Student: The target is the plasmid stabilization system protein ParE, from Pseudomonadota: MQLEWTQFALQDVERLSKFLFIRNPEAARKVVIMLADAPEMLLLHPQVGPPDESWYPREVRSLFVGSYEMIYELTDSHIIILRIWHTKEDR

The starting binder is a nanobody, numbered sequentially along its chain: EVQLVESGGGLVQPGGSLRLSCAASGRTDSINKMAWFRQAPGQEREFVAGILLLLDVQLYADSVRGRFTNSRDNSKNTLYLQMNSLRAEDTAVYYCAASPRFGYSLMVNPNRYAYWGQGTLVTVSS

Predicted complex (target, then binder):
Amino acid sequence: MQLEWTQFALQDVERLSKFLFIRNPEAARKVVIMLADAPEMLLLHPQVGPPDESWYPREVRSLFVGSYEMIYELTDSHIIILRIWHTKEDR
Amino acid sequence: EVQLVESGGGLVQPGGSLRLSCAASGRTDSINKMAWFRQAPGQEREFVAGILLLLDVQLYADSVRGRFTNSRDNSKNTLYLQMNSLRAEDTAVYYCAASPRFGYSLMVNPNRYAYWGQGTLVTVSS
């Protein structure tokens, strides 16, 4: 099982951290670290996040990390981080 | 393929400074983190400093914190290690490493790096 990040997910980390950096640079660093490391637990527990059936037939789930939601896809061989949203933002 | 070439090593007195460079070439657009490791004779390779490239988020080994600084030049695909207040125990071959993986706490683990340079020798001696 391999863990991958899409370019959009990496851009989401950048977007979310830059929003915080203006007000609190130390908080922005902590969020980057938290988001970068959080998906590693999915290698042990790939189905821990609740599914979103609207993506059928793709198995897409959410991992909630603090005030953020990480959207990931689960295949036979990969866990793919698709997007990351702040829980109060429109998608 | 990614290729890494270190330079800037040499002989320096205790308390002195050196700046190491690691030039990356090839398919560098897939690299998400880079690090410096070092190996003294008879010792295991140890983590020195690392950086997540997306946001330049840095991690330093405790033995070098406050003395060494990572930085990079995106236009040249080059990672720098500024080494100040050098001590005899800093004597080692310094290796640059790179990985397509994104993750902070595992930057210290050499097994997480796909690409390695040949190393550059730093000797700190009177």

All structures and binding changes here are computed predictions, not measurements.

The first trial changes the binder's leucine 54 to phenylalanine, leucine 55 to histidine, glutamine 58 to arginine and serine 105 to asparagine. What happens?

Tutor: The variant is a poorer predicted binder, with no reliable placement on ParE. In CDR2, Leu54 originally rests against the target's Val13 and Glu14, Leu55 grazes the surface, and Gln58 makes a backbone hydrogen bond with the target's Arg29. In CDR3, Ser105 hydrogen bonds to the target's Asp37. Any of the substitutions could be responsible, and the starting design remains the parent sequence.

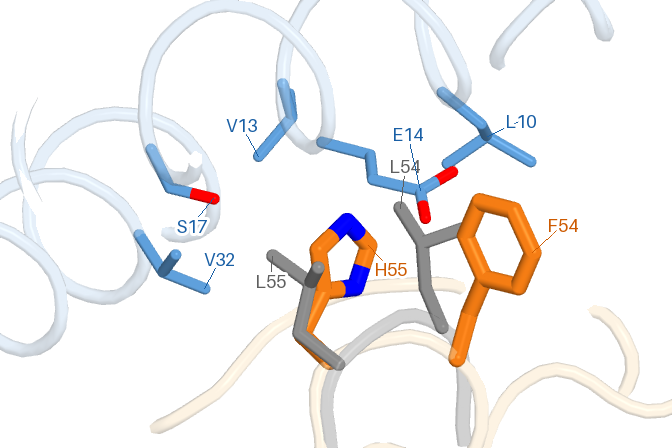
Leucine 55 to histidine and leucine 54 to phenylalanine near ParE's Val13, Glu14 and Ser17, with old side chains gray, new ones orange and target residues blue. In every panel, a dashed line is a polar contact in that particular model; the text follows the consensus of the predictions, so the two can differ.

Student: What about tyrosine 104 to threonine, in CDR3?

Tutor: The modelled interaction gets weaker, and the pose becomes uncertain. Tyr104 lies against the target's Ile33 and makes a backbone hydrogen bond with its Asp37. A short, branched threonine probably cannot cover Ile33 as a ring does.

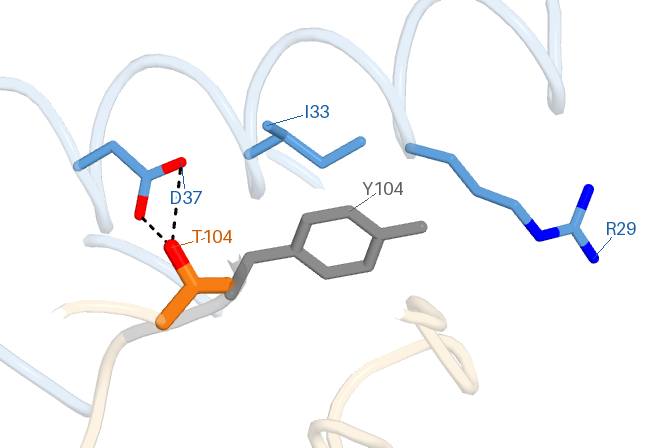
Tyrosine 104 to threonine, with ParE's Arg29, Ile33 and Asp37.

Student: And tyrosine 104 to phenylalanine?

Tutor: Predicted binding is essentially unchanged, so the parent sequence keeps tyrosine. Phe104 preserves both the contact with ParE's Ile33 and the backbone bond to its Asp37. This suggests that the ring matters and the hydroxyl is dispensable.

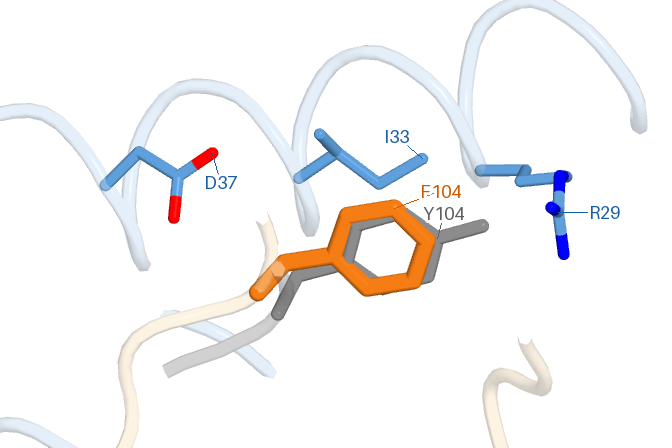
Tyrosine 104 to phenylalanine, beside ParE's Arg29, Ile33 and Asp37.

Student: What does leucine 106 to arginine do?

Tutor: This variant is predicted to bind much more tightly, and it becomes the parent sequence. Leu106, in CDR3, only leans on the target's Glu40. Arginine keeps that contact and adds a salt bridge, its positive charge complementing the carboxylate. CDR2 also gains contacts: Leu54 with the target's Val32, and Leu55 with its Ser17 and Phe21. The charge pair may help seat the whole binder.

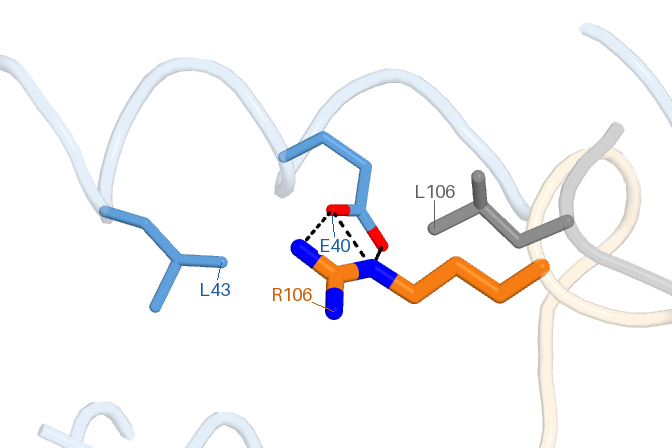
Leucine 106 to arginine, with ParE's Glu40 and Leu43.

Student: Suppose we combine leucine 54 to arginine, phenylalanine 102 to leucine, glycine 103 to arginine and arginine 106 to phenylalanine?

Tutor: The result is a far poorer predicted binder with no dependable pose. The salt bridge partner is gone, a charge replaces leucine beside the target's Val13 and Val32, and Gly103, which skims its Ala36 and Asp37, becomes bulky. CDR3 also loses the Phe102 ring, which sits among ParE's Trp5, Leu10, Val13 and Ala36. These effects cannot be separated.

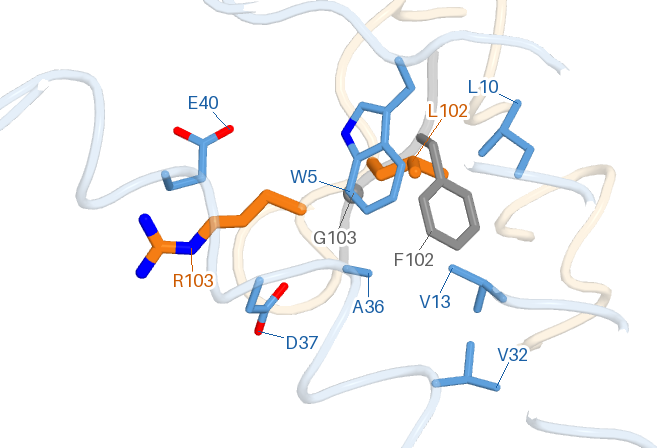
Phenylalanine 102 to leucine and glycine 103 to arginine, near ParE's Trp5, Leu10, Ala36 and Asp37.

Student: What if the only substitution is phenylalanine 102 to aspartate?

Tutor: The modelled interaction gets much weaker, and no convincing complex forms. The target's Trp5, Leu10, Val13 and Ala36 make a hydrophobic patch that suits a large nonpolar ring. Aspartate would cover less of it and bring a charge that is costly to shield from water.

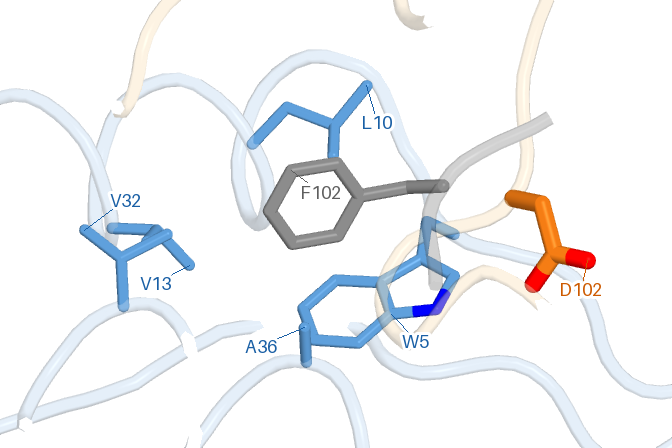
Phenylalanine 102 to aspartate, overlaid on the parent sequence's pose beside ParE's Trp5, Leu10, Val13 and Ala36.

Student: How does valine 57 to phenylalanine fare?

Tutor: It is predicted to bind far more weakly, without a trustworthy pose. Val57, in CDR2, nestles against Arg29, Val32 and Ile33 on a target helix. Both side chains are hydrophobic, so the likely problem is too little room for the ring.

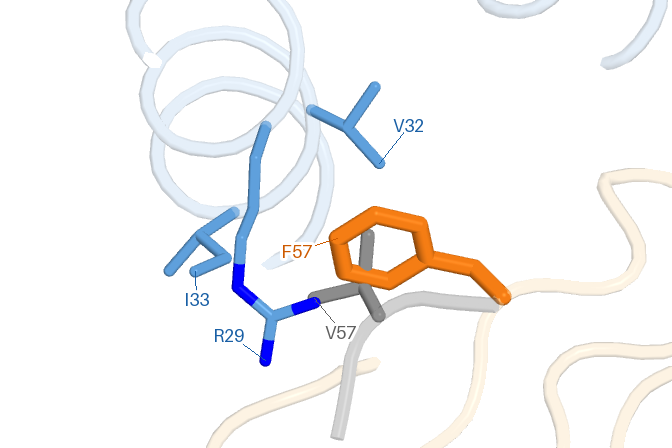
Valine 57 to phenylalanine, with ParE's Arg29, Val32 and Ile33.

Student: And tyrosine 104 to arginine?

Tutor: That gives a much poorer predicted binder, whose placement is unresolved. Arginine might seem a match for the target's Asp37, but Tyr104 bonds to that residue through backbone while lying against the target's Ile33. Together with threonine and phenylalanine, this points to a need for an aromatic face.

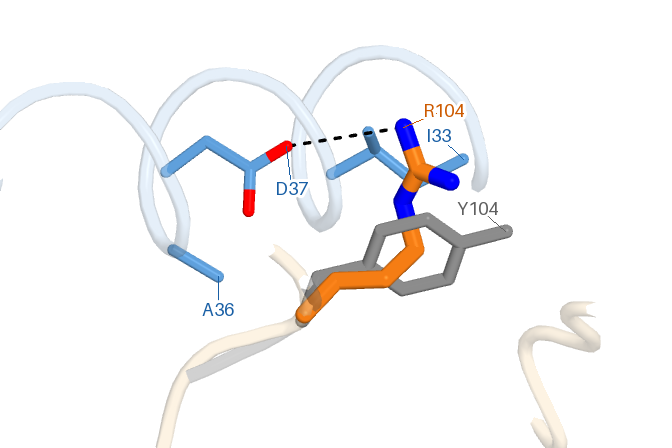
Tyrosine 104 to arginine, near ParE's Ile33, Ala36 and Asp37.

Student: What comes of leucine 54 to isoleucine?

Tutor: The modelled interaction gets stronger, and Ile54 joins Arg106 in the parent sequence. Isoleucine touches the same target residues as leucine, Val13, Glu14 and Val32, while the binder's Leu55 loses a contact with ParE's Lys18. The contacts do not explain the gain, though branching nearer the backbone may fit the helix surface better.

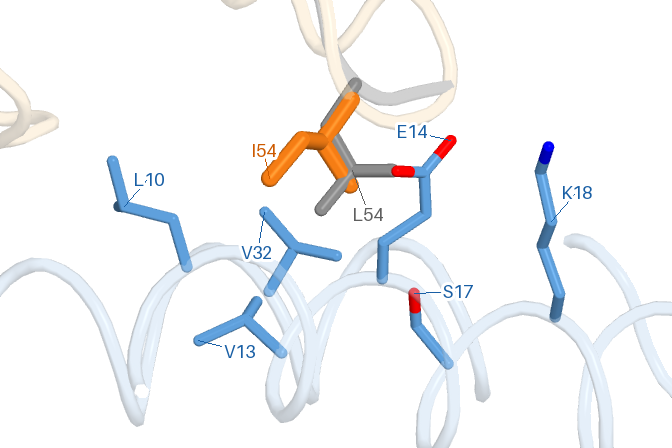
Leucine 54 to isoleucine, with ParE's Val13, Glu14, Lys18 and Val32.

Student: The next trial has isoleucine 54 to leucine, leucine 55 to glycine, valine 57 to isoleucine and arginine 106 to leucine.

Tutor: It is predicted to bind much more weakly. Leu106 merely brushes the target's Glu40, with no salt bridge, and Gly55 gives up leucine's contacts with its Ser17, Phe21, Ala28 and Val32. Ile57 keeps valine's partners, and Leu54 keeps isoleucine's while adding the target's Leu10. Undoing both earlier gains plausibly contributes, but no substitution is isolated here.

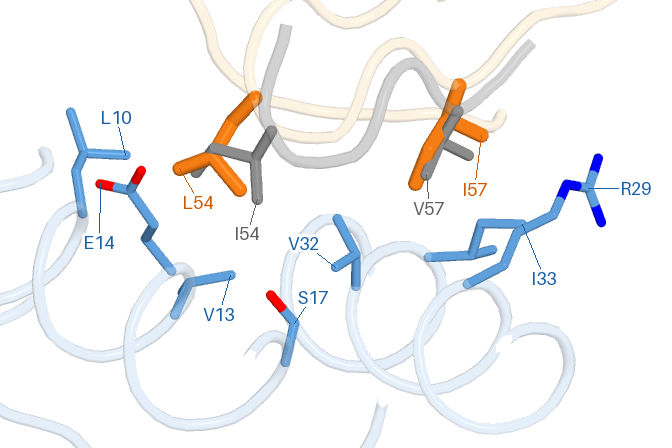
Isoleucine 54 to leucine and valine 57 to isoleucine, near ParE's Val13, Glu14, Val32 and Ile33.

Student: What about isoleucine 54 to asparagine, valine 57 to tryptophan, tyrosine 104 to phenylalanine and arginine 106 to lysine?

Tutor: This is a far poorer predicted binder, lacking a credible pose. Phe104 is tolerated alone, and lysine keeps a positive charge for the target's Glu40. Suspicion falls more on polar Asn54 beside the target's Val13 and Val32, and on tryptophan where even phenylalanine seems too large. Whether lysine can replace arginine stays open.

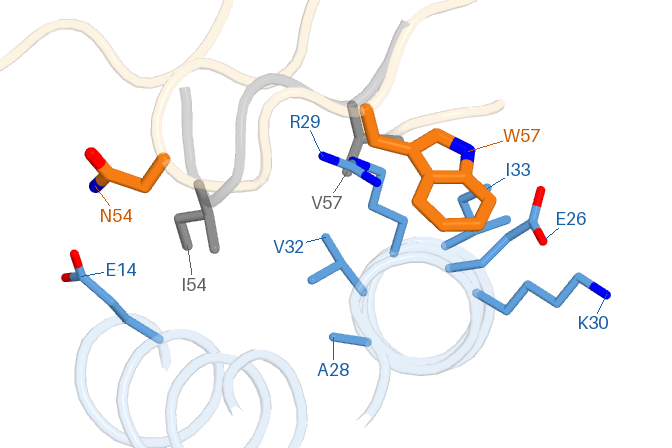
Valine 57 to tryptophan and isoleucine 54 to asparagine, overlaid on the parent sequence's pose near ParE's Glu14, Arg29, Val32 and Ile33.

Student: And leucine 52 to tyrosine, leucine 55 to alanine, phenylalanine 102 to valine and arginine 106 to asparagine?

Tutor: The modelled interaction weakens greatly, leaving the binder's position uncertain. Leu52, in CDR2, only grazes the target's Val32 and Ala36, and tyrosine adds bulk there. Ala55 and Val102 offer less hydrophobic surface, and neutral Asn106 cannot form a salt bridge with the target's Glu40. Several losses may add up.

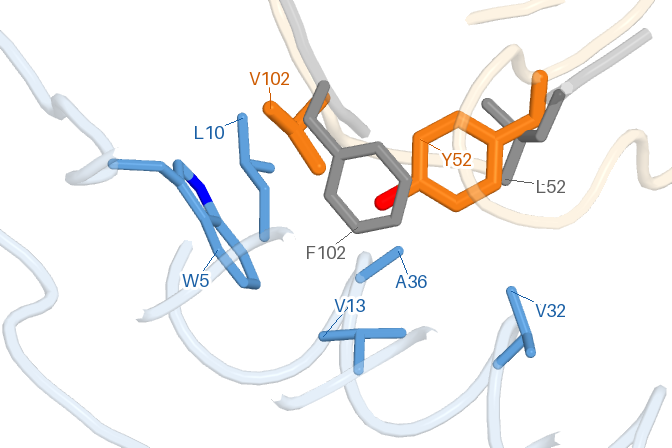
Phenylalanine 102 to valine and leucine 52 to tyrosine, with ParE's Trp5, Leu10, Val32 and Ala36.

Student: What happens with leucine 55 to valine, phenylalanine 102 to leucine, glycine 103 to glutamine and arginine 106 to valine?

Tutor: The variant is predicted to bind far more weakly, and its interface rearranges. Leu102 keeps the target's Trp5 and Ala36 but loses Leu10 and Val13. Val55 shifts toward the target's Val13 and Glu14, while Ile54 loses its Val13 and Val32. Val106 leaves ParE's Glu40, which instead touches the binder's Gln103 and forms a salt bridge with its Arg101. That new charge pair is apparently not enough to compensate.

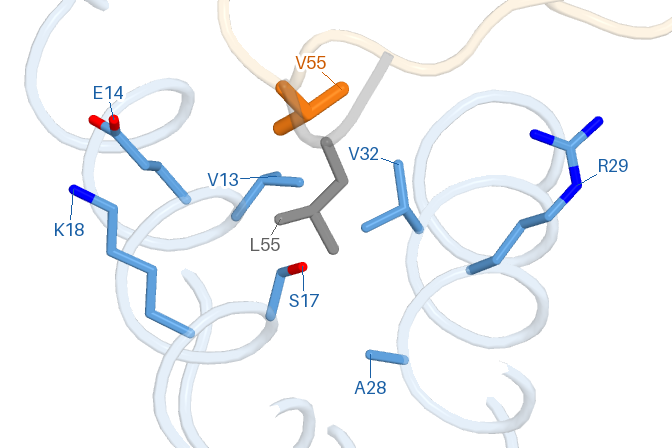
Leucine 55 to valine, near ParE's Val13, Glu14, Ser17 and Val32.

Student: How about asparagine 32 to aspartate, leucine 52 to aspartate, leucine 55 to asparagine and glycine 103 to glutamine?

Tutor: They make a much poorer predicted binder, with no settled pose. The binder's Asn32, in CDR1, lightly touches the target's Leu10, and Leu52 borders its Val32 and Ala36, so both new charges would face nonpolar surface. Asn55 is also polar, and Gln103 adds bulk. The charges are plausible culprits, though neither is tested alone.

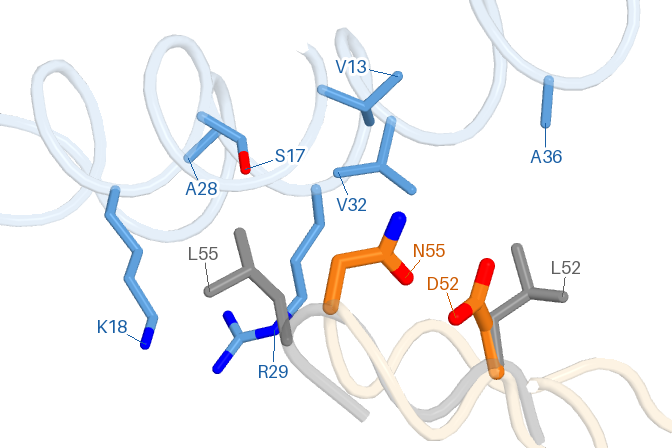
Leucine 55 to asparagine and leucine 52 to aspartate, overlaid on the parent sequence's pose near ParE's Ser17, Val32 and Ala36.

Student: What of aspartate 29 to serine, lysine 33 to alanine, glutamine 58 to threonine and arginine 101 to phenylalanine?

Tutor: This is a better predicted binder, and all four substitutions enter the parent sequence. None of these binder positions, spread across the three CDRs, touches ParE consistently just before or after the change, and Ile54 even loses the target's Val32. The contacts leave the gain unexplained. Loop shape or charge balance might matter, but no single substitution can take credit.

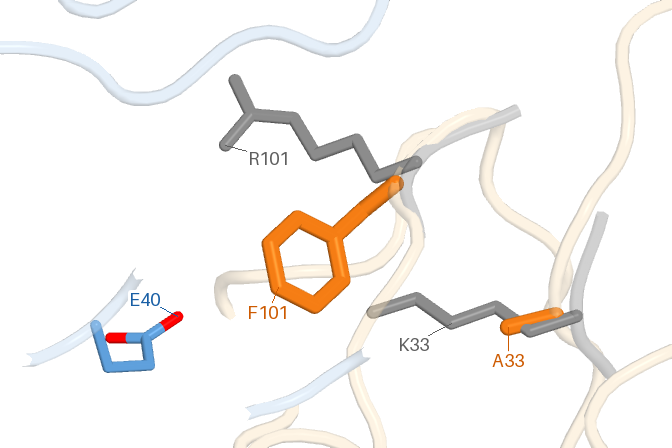
Arginine 101 to phenylalanine and lysine 33 to alanine, with ParE's Glu40.

Student: And leucine 55 to glycine by itself?

Tutor: The modelled interaction stays about as strong, and the parent sequence keeps leucine. Glycine abandons the target's Ser17, Phe21, Ala28 and Val32, but Ile54 picks up its Leu10 and Thr58 gains a backbone hydrogen bond with its Arg29. Those may compensate. A side chain can touch a broad surface without being essential.

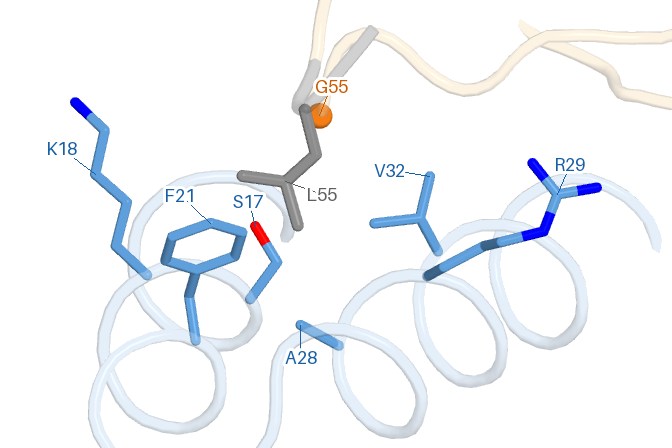
Leucine 55 to glycine, beside ParE's Ser17, Phe21, Ala28 and Val32.

Student: What follows from leucine 52 to phenylalanine, isoleucine 54 to valine, leucine 55 to methionine and phenylalanine 102 to leucine?

Tutor: The variant is predicted to bind much more weakly. CDR2 stays engaged: Phe52 presses on the target's Val32 and Ala36, Val54 keeps its Val13 and Glu14, and Met55 meets its Lys18, Phe21 and Val32. Leu102, however, loses the hydrophobic patch and the backbone hydrogen bond that Phe102 now makes with the target's Trp5. That is the likeliest cause, though unproven, and it comes despite Phe101 reaching ParE's Leu3 and Glu4 and the binder's Arg112 pairing with its Glu40.

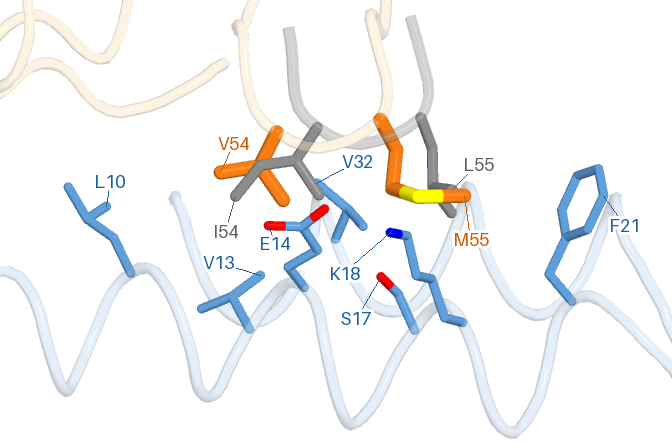
Leucine 55 to methionine and isoleucine 54 to valine, with ParE's Val13, Glu14, Lys18 and Phe21.

Student: What about phenylalanine 102 to tyrosine?

Tutor: The modelled interaction gets far weaker, and the pose is no longer reliable. Only a hydroxyl is added, but among the target's Trp5, Leu10, Val13 and Ala36 it probably lacks room or a hydrogen bonding partner. The same two residues are interchangeable at binder position 104, so the surroundings appear decisive.

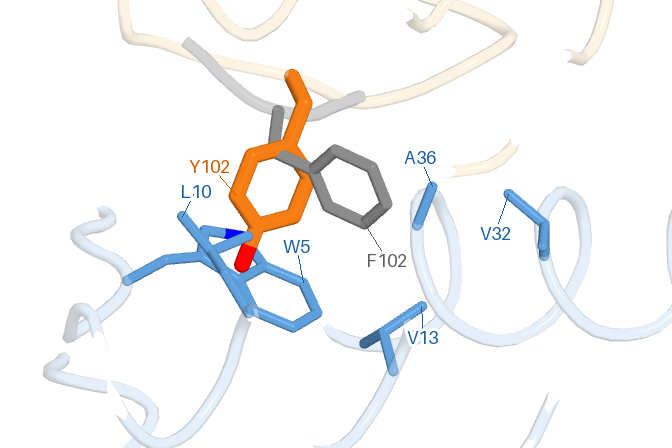
Phenylalanine 102 to tyrosine, overlaid on the parent sequence's pose among ParE's Trp5, Leu10, Val13 and Ala36.

Student: And isoleucine 54 to serine?

Tutor: It yields a much poorer predicted binder that finds no definite placement. Ile54 rests against the target's Val13 and Glu14, and a small polar serine would probably leave that surface uncovered.

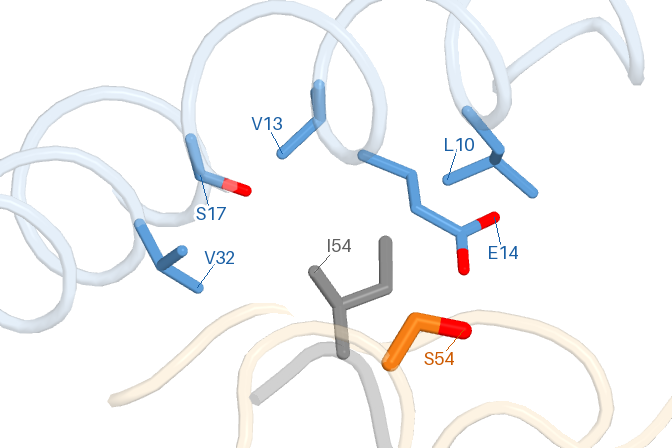
Isoleucine 54 to serine, near ParE's Leu10, Val13 and Glu14.

Student: Which design is best overall?

Tutor: The one carrying Ser29, Ala33, Ile54, Thr58, Phe101 and Arg106. It has a confidently modelled interface and is predicted to bind far more tightly than the starting design: EVQLVESGGGLVQPGGSLRLSCAASGRTSSINAMAWFRQAPGQEREFVAGILLILDVTLYADSVRGRFTNSRDNSKNTLYLQMNSLRAEDTAVYYCAASPFFGYSRMVNPNRYAYWGQGTLVTVSS

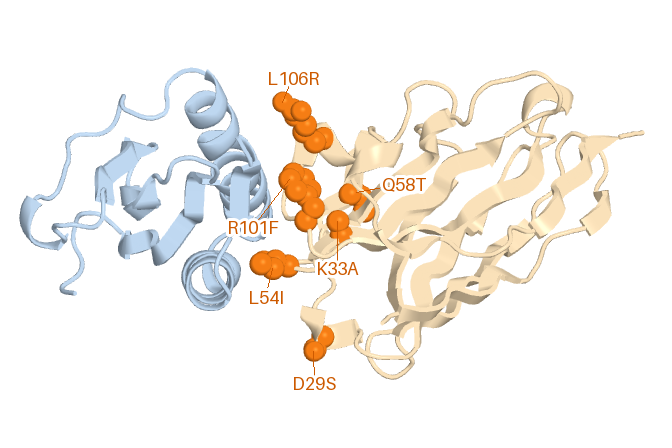
The final complex, with ParE pale blue, the binder pale orange and side chains that differ from the start as orange spheres.

Student: So what does ParE want from a binder?

Tutor: The predictions favor hydrophobic side chains fitted closely to its helices and Trp5, with polar partners for its Asp37 and Glu40. In CDR3, they favor phenylalanine at 102 on the target's Trp5, Leu10, Val13 and Ala36, an aromatic ring at 104 over its Ile33, and arginine at 106 paired with its Glu40. Ser105 hydrogen bonds to the target's Asp37, though its importance is never tested alone.

In CDR2, they favor isoleucine at 54 against the target's Val13 and Glu14, and compact valine at 57 against its Arg29, Val32 and Ile33. Leu55 covers additional surface but appears dispensable.

They argue against a charge or hydroxyl at binder position 102, a small polar residue at 54, a bulky ring at 57, and giving up either the ring at 104 or the salt bridge at 106.